The target was a bacterial protein containing a prokaryotic glutathione synthetase ATP-binding domain. Its site combined a largely hydrophobic helical face with neighboring loops and a few charged side chains.

Target sequence: MQPFLPRVLDEGEYSVIFFLGEYSHALLKTPKHGDFRVQEEHGGRITRVHATDALLDAARRALAPVAPVPLYARADFVRDDGAFLLMELELIEPALYFRMDESAPARFADALVAWMAEVSI

Starting binder, an 84-residue minibinder: QSLREKYLEKQAYLVIRELKKEFEEAFKDGDKDEMEDILYFMKMMAEYLEEKLDKRKFGKLLEKFLKKLEKVFKKLEKEFKKAQ

Modelled complex:
């Protein structure tokens, strides 16, 4: 039986977004707690975070075996003690949270152009 | 068109579908700030792609993607205005 991961209930879930294997932005999504009435964390709060070296290293390791390099990816983690545990690697239909970084549109557009130029050759 | 090219084309179009889905979820939640941010992102992406298309000779795939993006943007923009 897997141990209960209390960090998921309190700290929340980290998401790290990549375009063509390059880090773009990260966020923290706080899950709802049991009572669905008016609580400050009801509906899940999403905040921009700066990916620490530890989080970014974990996310890069999770993405490294994916080939060919995907146009976009989201890696989701929870903190357990001093480590980040991969909860999900979403490559097909991820929410990408573009609004979390004002430079994300430009990064994605450059990635898309580069990717489509490769396909057109 | 190779199977690899078809797969990659579908992956690119999934971005447009995800943006529409995110907008519709924001609409259900009444999150007008998120709706506006999604529209802004789509507009900025379209403008960036138009600029890149003018400076580089890209194939029909990029042109088709841009047309689809602009069509979906216009639809969502109309929905946003109705929600105000």
């Amino acid at each position: 039986m897997q141990p209960f991961l209390p960090r998921v209930l309190d700290e929340g879930e980290y998401s790290v977004i990549f375009f063509l294997g390059e880090y773009s932005h990260a966020l923290l999504k706080t899950p709802k707690h049991g009572d669905f009435r008016v609580q400050e964390e009801h509906g899940g709060r999403i905040t921009r975070v700066h990916a620490t070296d530890a989080l970014l290293d974990a996310a890069r390791r999770a993405l490294a075996p994916v080939a060919p390099v995907p146009l976009y990816a989201r890696a989701d983690f929870v903190r357990d003690d001093g480590a980040f545990l991969l909860m999900e690697l979403e490559l097909i239909e991820p929410a990408l949270y573009f609004r979390m970084d004002e430079s994300a549109p430009a990064r994605f557009a450059d990635a898309l152009v580069a990717w489509m130029a490769e396909v057109s050759i | 068109q190779s199977l690899r090219e078809k797969y990659l084309e579908k992956q690119a179009y999934l971005v447009i579908r995800e943006l529409k889905k995110e907008f519709e979820e924001a609409f259900k939640d009444g999150d007008k700030d998120e709706m506006e941010d999604i529209l802004y992102f789509m507009k900025m992406m379209a403008e960036y792609l138009e600029e890149k298309l003018d400076k580089r000779k890209f194939g029909k795939l990029l042109e088709k993607f841009l047309k689809k993006l602009e069509k979906v943007f216009k639809k969502l923009e109309k929905e946003f205005k109705k929600a105000q």

Binder helix 1 ran past target W115, Y72 and the loop around E93. Helix 2 lay along target F98, R99 and F108, and helix 3 covered L112 and M116. All structures and binding effects were computed, and none was measured.

The first design combined Q11P, E18D and K21R in binder helix 1. Q11 had rested against target Y72 with a backbone hydrogen bond, E18 had touched P94 and A95, and K21 had no lasting contact. Predicted affinity increased greatly relative to the start. P11 kept the Y72 interactions and added target L71 and W115, while binder Y7 and L8 gained contacts with W115. D18 sat near the like-charged target E93, and R21 stayed free. Better nonpolar packing around the proline may have helped, but no mutation was isolated. All three entered the baseline.

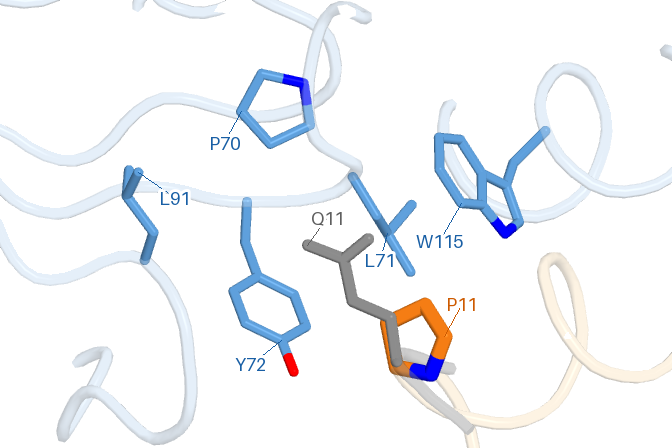
Q11P near target L71, Y72 and W115, with the old side chain gray, the new one orange and target residues blue. The close-ups each come from a single predicted structure, whose polar contacts are dashed; the text follows the consensus of the predictions, so the two can differ.

V15D replaced a helix 1 valine that lay against target Y72 and F108. Relative to the baseline, predicted binding deteriorated sharply. No reliable bound arrangement emerged, probably because burying a carboxylate among aromatic rings strips it of water without supplying a counter-charge. V15 stayed.

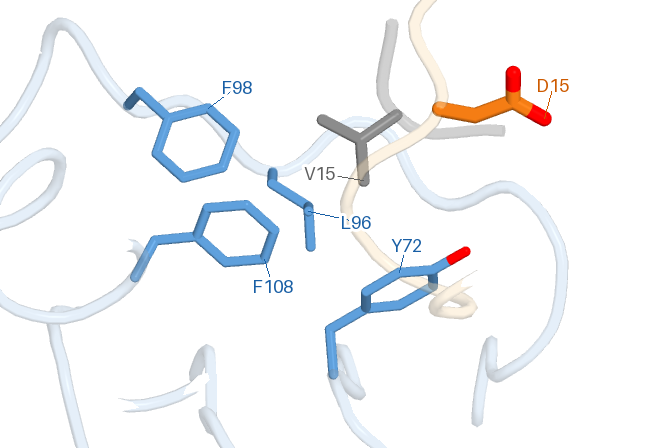
V15D overlaid on the earlier pose, with target Y72, F98 and F108.

F41M changed a helix 2 residue touching target F98 and P105. This variant was a keeper, predicted to bind better. M41 retained both contacts and reached target R99, which also gained a salt bridge with binder E22. The flexible methionine may have accommodated R99 better than the rigid ring had. This design became the baseline.

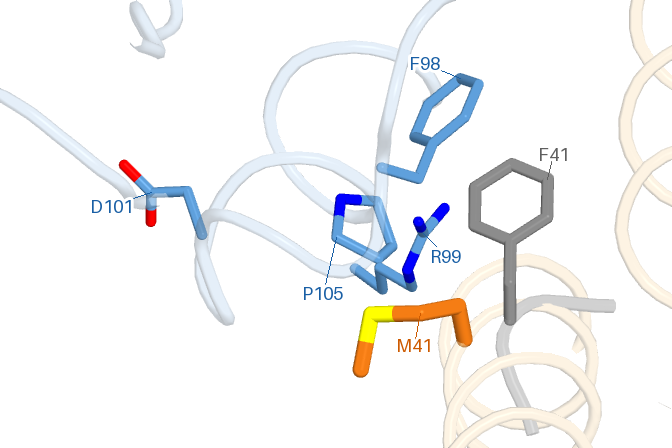
F41M beside target F98, R99 and P105.

A12V and E22M in helix 1 came with F65M in helix 3. A12 had grazed target L71, L112 and M116, E22 had paired with R99, and F65 had contacted L112. The design performed far worse than the baseline in modelled binding and was discarded. In a shifted pose, V12 met target L112 and M116, M22 met Y72 and E93, and M65 met M116. Binder P11 lost its hold on Y72. Losing the salt bridge may have contributed, though the mutations' effects were entangled.

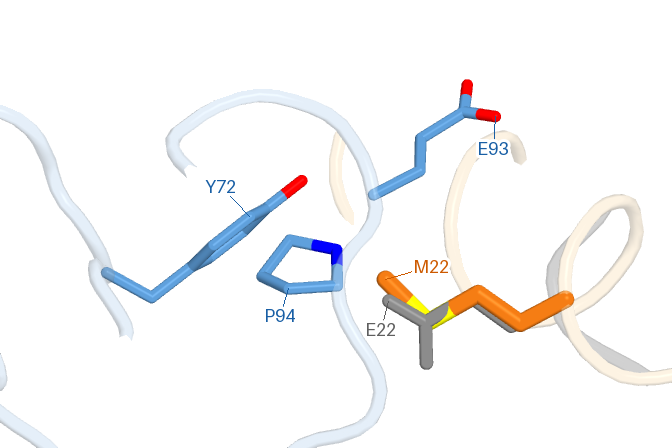
E22M near target Y72, E93 and P94, with the old binder overlaid on the new pose.

L49Y altered the helix 2 leucine seated on target A109 and L112. Computed affinity fell steeply, and the binder could not be placed with confidence. Tyrosine was probably too bulky for this spot against the target helix, so L49 remained.

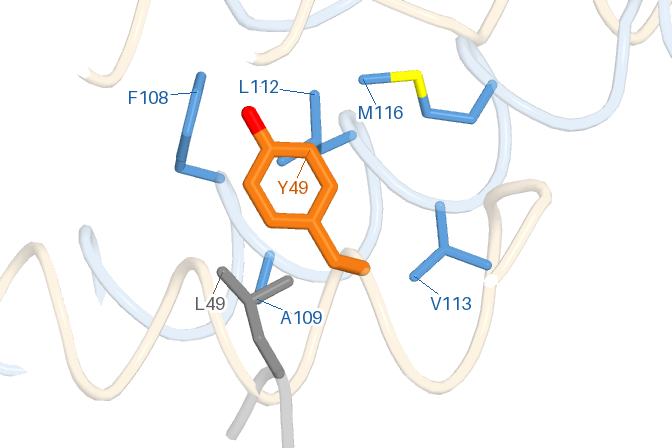
L49Y overlaid on the earlier pose, with target A109, L112 and V113.

E22M was then made alone, at the helix 1 position paired with target R99. Predicted binding deteriorated relative to the baseline. The pose shifted again, putting M22 against target Y72, E93 and P94, while binder Y7 and L8 lost W115. This suggested that the salt bridge helped hold helix 1 in register. The decline was smaller than with A12V and F65M present, implying a further cost from one or both. E22 was retained.

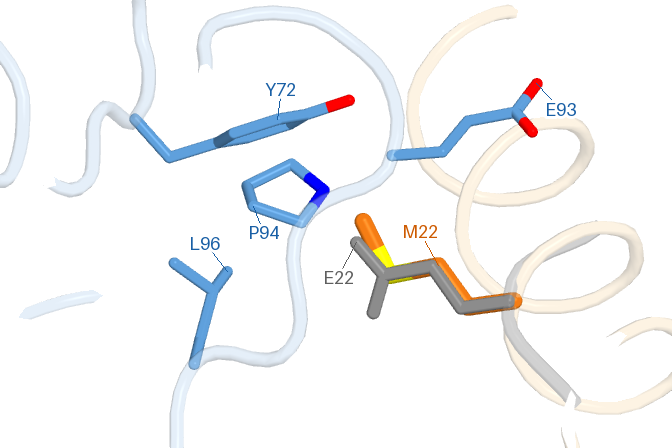
E22M near target Y72, E93, P94 and L96, with the old binder overlaid on the new pose.

L8F changed a helix 1 leucine that touched target W115, M116 and V119 and made a backbone hydrogen bond to W115. The variant was dropped, as it was expected to bind worse. F8 contacted L112, W115 and M116 but lacked the hydrogen bond and the V119 contact. The larger ring perhaps disturbed the close fit around W115.

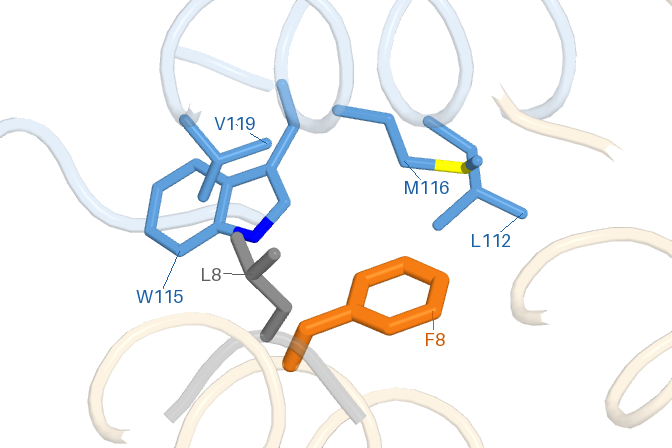
L8F among target L112, W115, M116 and V119.

D18Y replaced a helix 1 aspartate that, in the current baseline, touched target A95 and hydrogen-bonded to the L96 backbone. In predicted binding, it performed worse than the baseline. Y18 lay on P94 and A95 without that bond, and binder P11 lost its hydrogen bond to target Y72. A short hydrogen-bond acceptor seemed to suit this loop better, and D18 stayed.

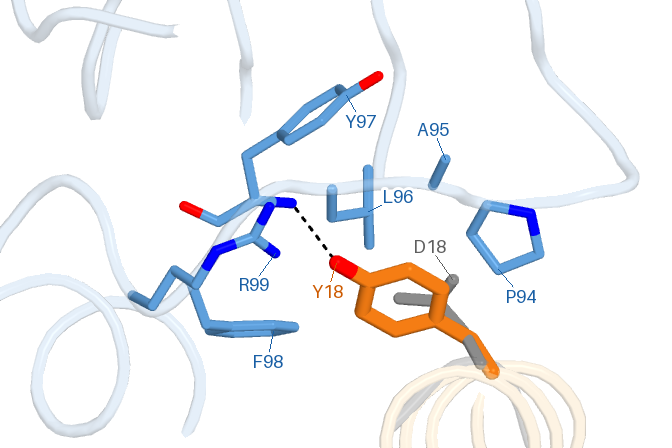
D18Y beside target P94, A95 and L96.

K57H changed a helix 3 lysine with no persistent target contact. Predicted affinity roughly matched the baseline. H57 found no partner either, consistent with a position outside the interface, and was not adopted.

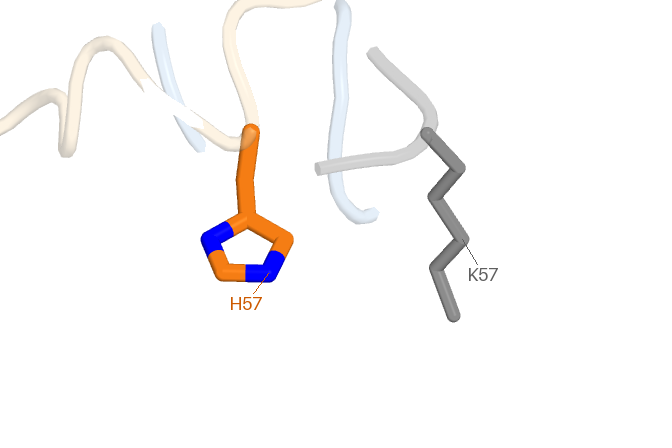
K57H, with the old binder overlaid on the new pose and no target residue close enough to draw.

K52R exchanged a helix 2 lysine that formed a salt bridge with target D110 and leaned on V113. Modelled binding persisted essentially unchanged. R52 made the same contacts, suggesting that either long, positive side chain could serve. The baseline kept K52.

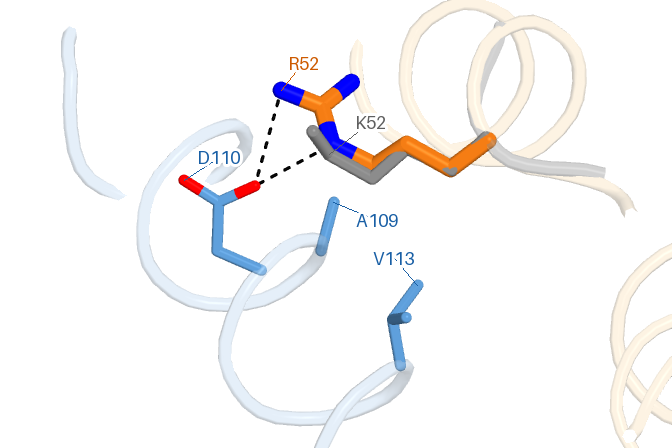
K52R near target A109, D110 and V113.

E34I replaced a helix 2 glutamate that both lay against target R99 and formed a salt bridge with it. This was a keeper, with better predicted binding. I34 preserved the packing without the charge pair. Elsewhere, binder P11 regained target L71 and binder F58 lost V113. With binder E22 already pairing with R99, a nonpolar neighbor for the arginine's aliphatic stem may have been worth more than a second acid. I34 joined the baseline.

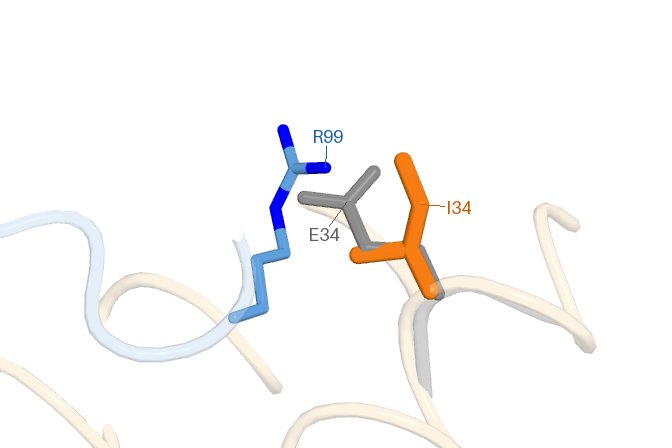
E34I beside target R99.

E22R reversed the charge of the helix 1 partner of target R99. The variant performed far worse than the baseline in predicted binding and yielded no dependable pose. Repulsion between the arginines, on top of the missing salt bridge, was the likely cause. It was set aside.

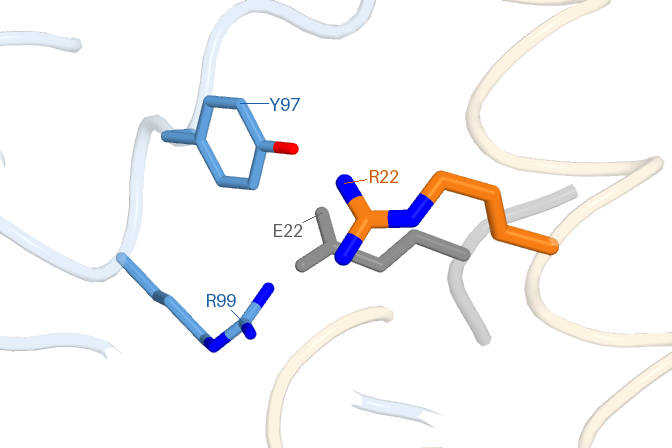
E22R near target Y97 and R99.

M45E changed the helix 2 methionine nestled against target F98 and F108. Computed affinity decreased greatly, and no convincing complex was obtained. As with V15D, placing a charge in this aromatic patch was probably costly. M45 stayed.

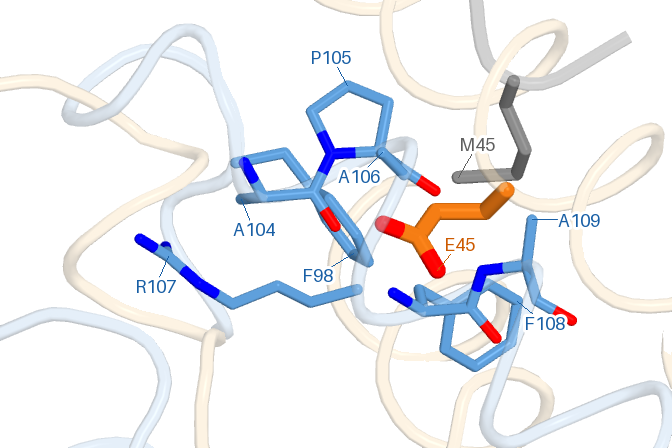
M45E overlaid on the earlier pose, with target F98, P105 and F108.

Y7I and D18M in helix 1 were combined with L49T in helix 2. Y7 had touched target W115, D18 had engaged A95 and the L96 backbone, and L49 had covered A109 and L112. Predicted binding deteriorated, and none was kept. I7 only brushed W115, as T49 did A109. M18 spread over target Y72, E93, P94 and L96 without the hydrogen bond, while binder R21 paired with E93 and binder F65 reached F108. These gains apparently failed to offset the losses, though no single mutation could be blamed.

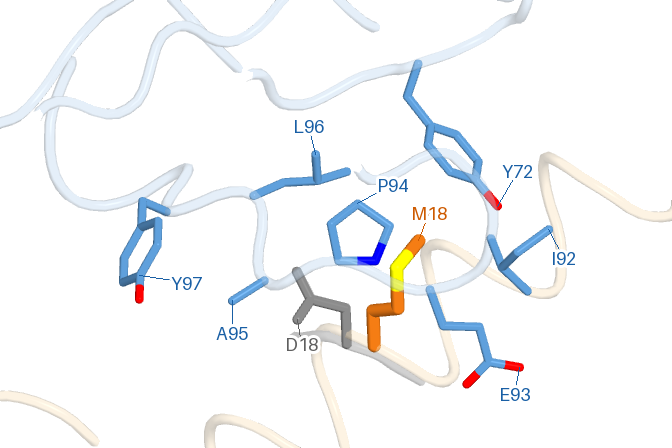
D18M among target Y72, E93, P94 and L96.

F58D replaced a helix 3 phenylalanine resting on target M116 and A117. The prediction showed no real gain or loss in binding. D58 made no lasting target contact, and the contacts did not explain why losing the ring cost so little. The baseline kept F58.

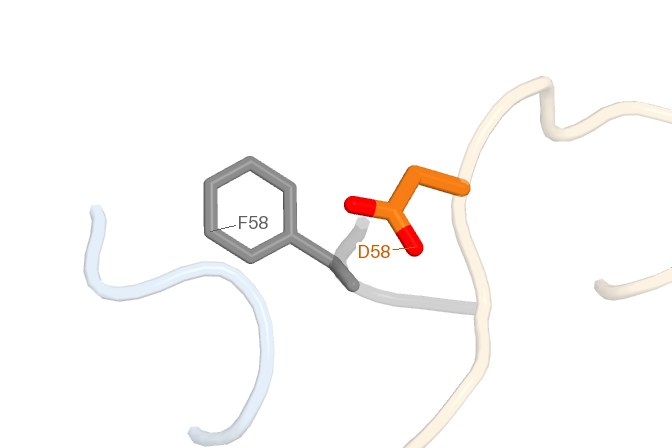
F58D, with the old binder overlaid on the new pose and no target residue within drawing range.

Y7I and R17K in helix 1 came with I34E in helix 2. Y7 had contacted target W115, R17 had paired with E93, and I34 had lain against R99. The design performed worse than the baseline in modelled binding and was not kept. I7 scarcely reached W115, K17 preserved the E93 salt bridge, and E34 restored one with R99. Undoing the favorable E34I mutation plausibly contributed, as might thinner packing on W115, but their shares were unresolved.

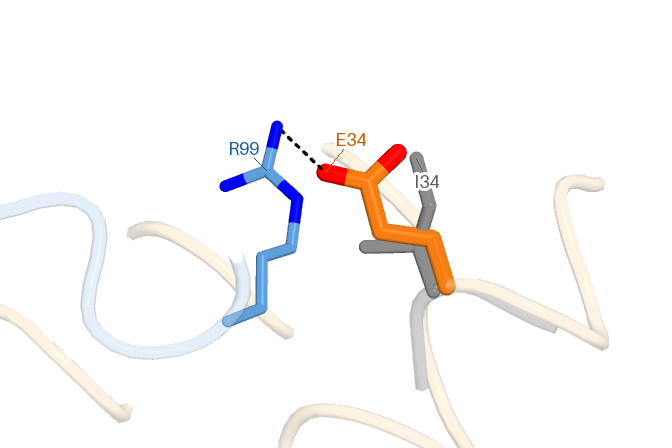
I34E beside target R99.

The best design overall carried Q11P, E18D, K21R, E34I and F41M. It was predicted to bind far better than the start, with a confidently modelled interface.

Final sequence: QSLREKYLEKPAYLVIRDLKREFEEAFKDGDKDIMEDILYMMKMMAEYLEEKLDKRKFGKLLEKFLKKLEKVFKKLEKEFKKAQ

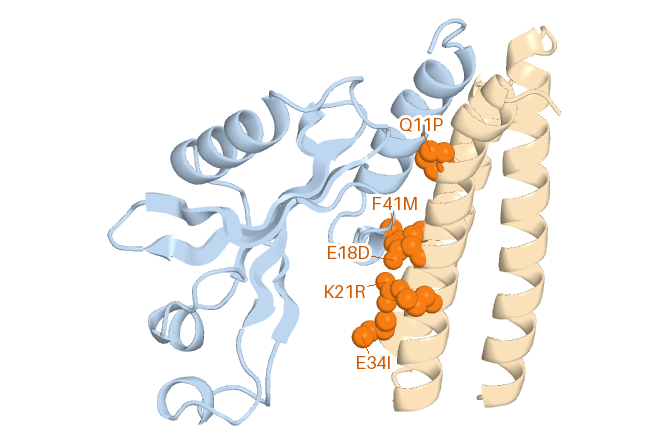
The final complex, with the target pale blue, the binder pale orange and side chains that differ from the start as orange spheres.

The predictions favored a closely fitted hydrophobic center: binder V15, L19, M41 and M45 over the patch formed by target F98, P105 and F108, and binder L49 on A109 and L112. Binder Y7 and L8 covered target W115, and P11 sat on L71 and Y72, although the proline was never tested alone. Aliphatic side chains did better than the aromatic ones tried at binder positions 8, 41 and 49.

Around that center, the predictions favored a short acceptor at binder position 18 for the target L96 backbone, and an acid at 22 together with a nonpolar residue at 34 for target R99. Positive residues at binder positions 17 and 52 paired with target E93 and D110, with lysine and arginine comparable at 52. Positions 57 and 58 tolerated the substitutions tried. The changes to avoid were acids at 15 or 45, bulky rings at 8, 18 or 49, and removal or reversal of the negative charge at 22.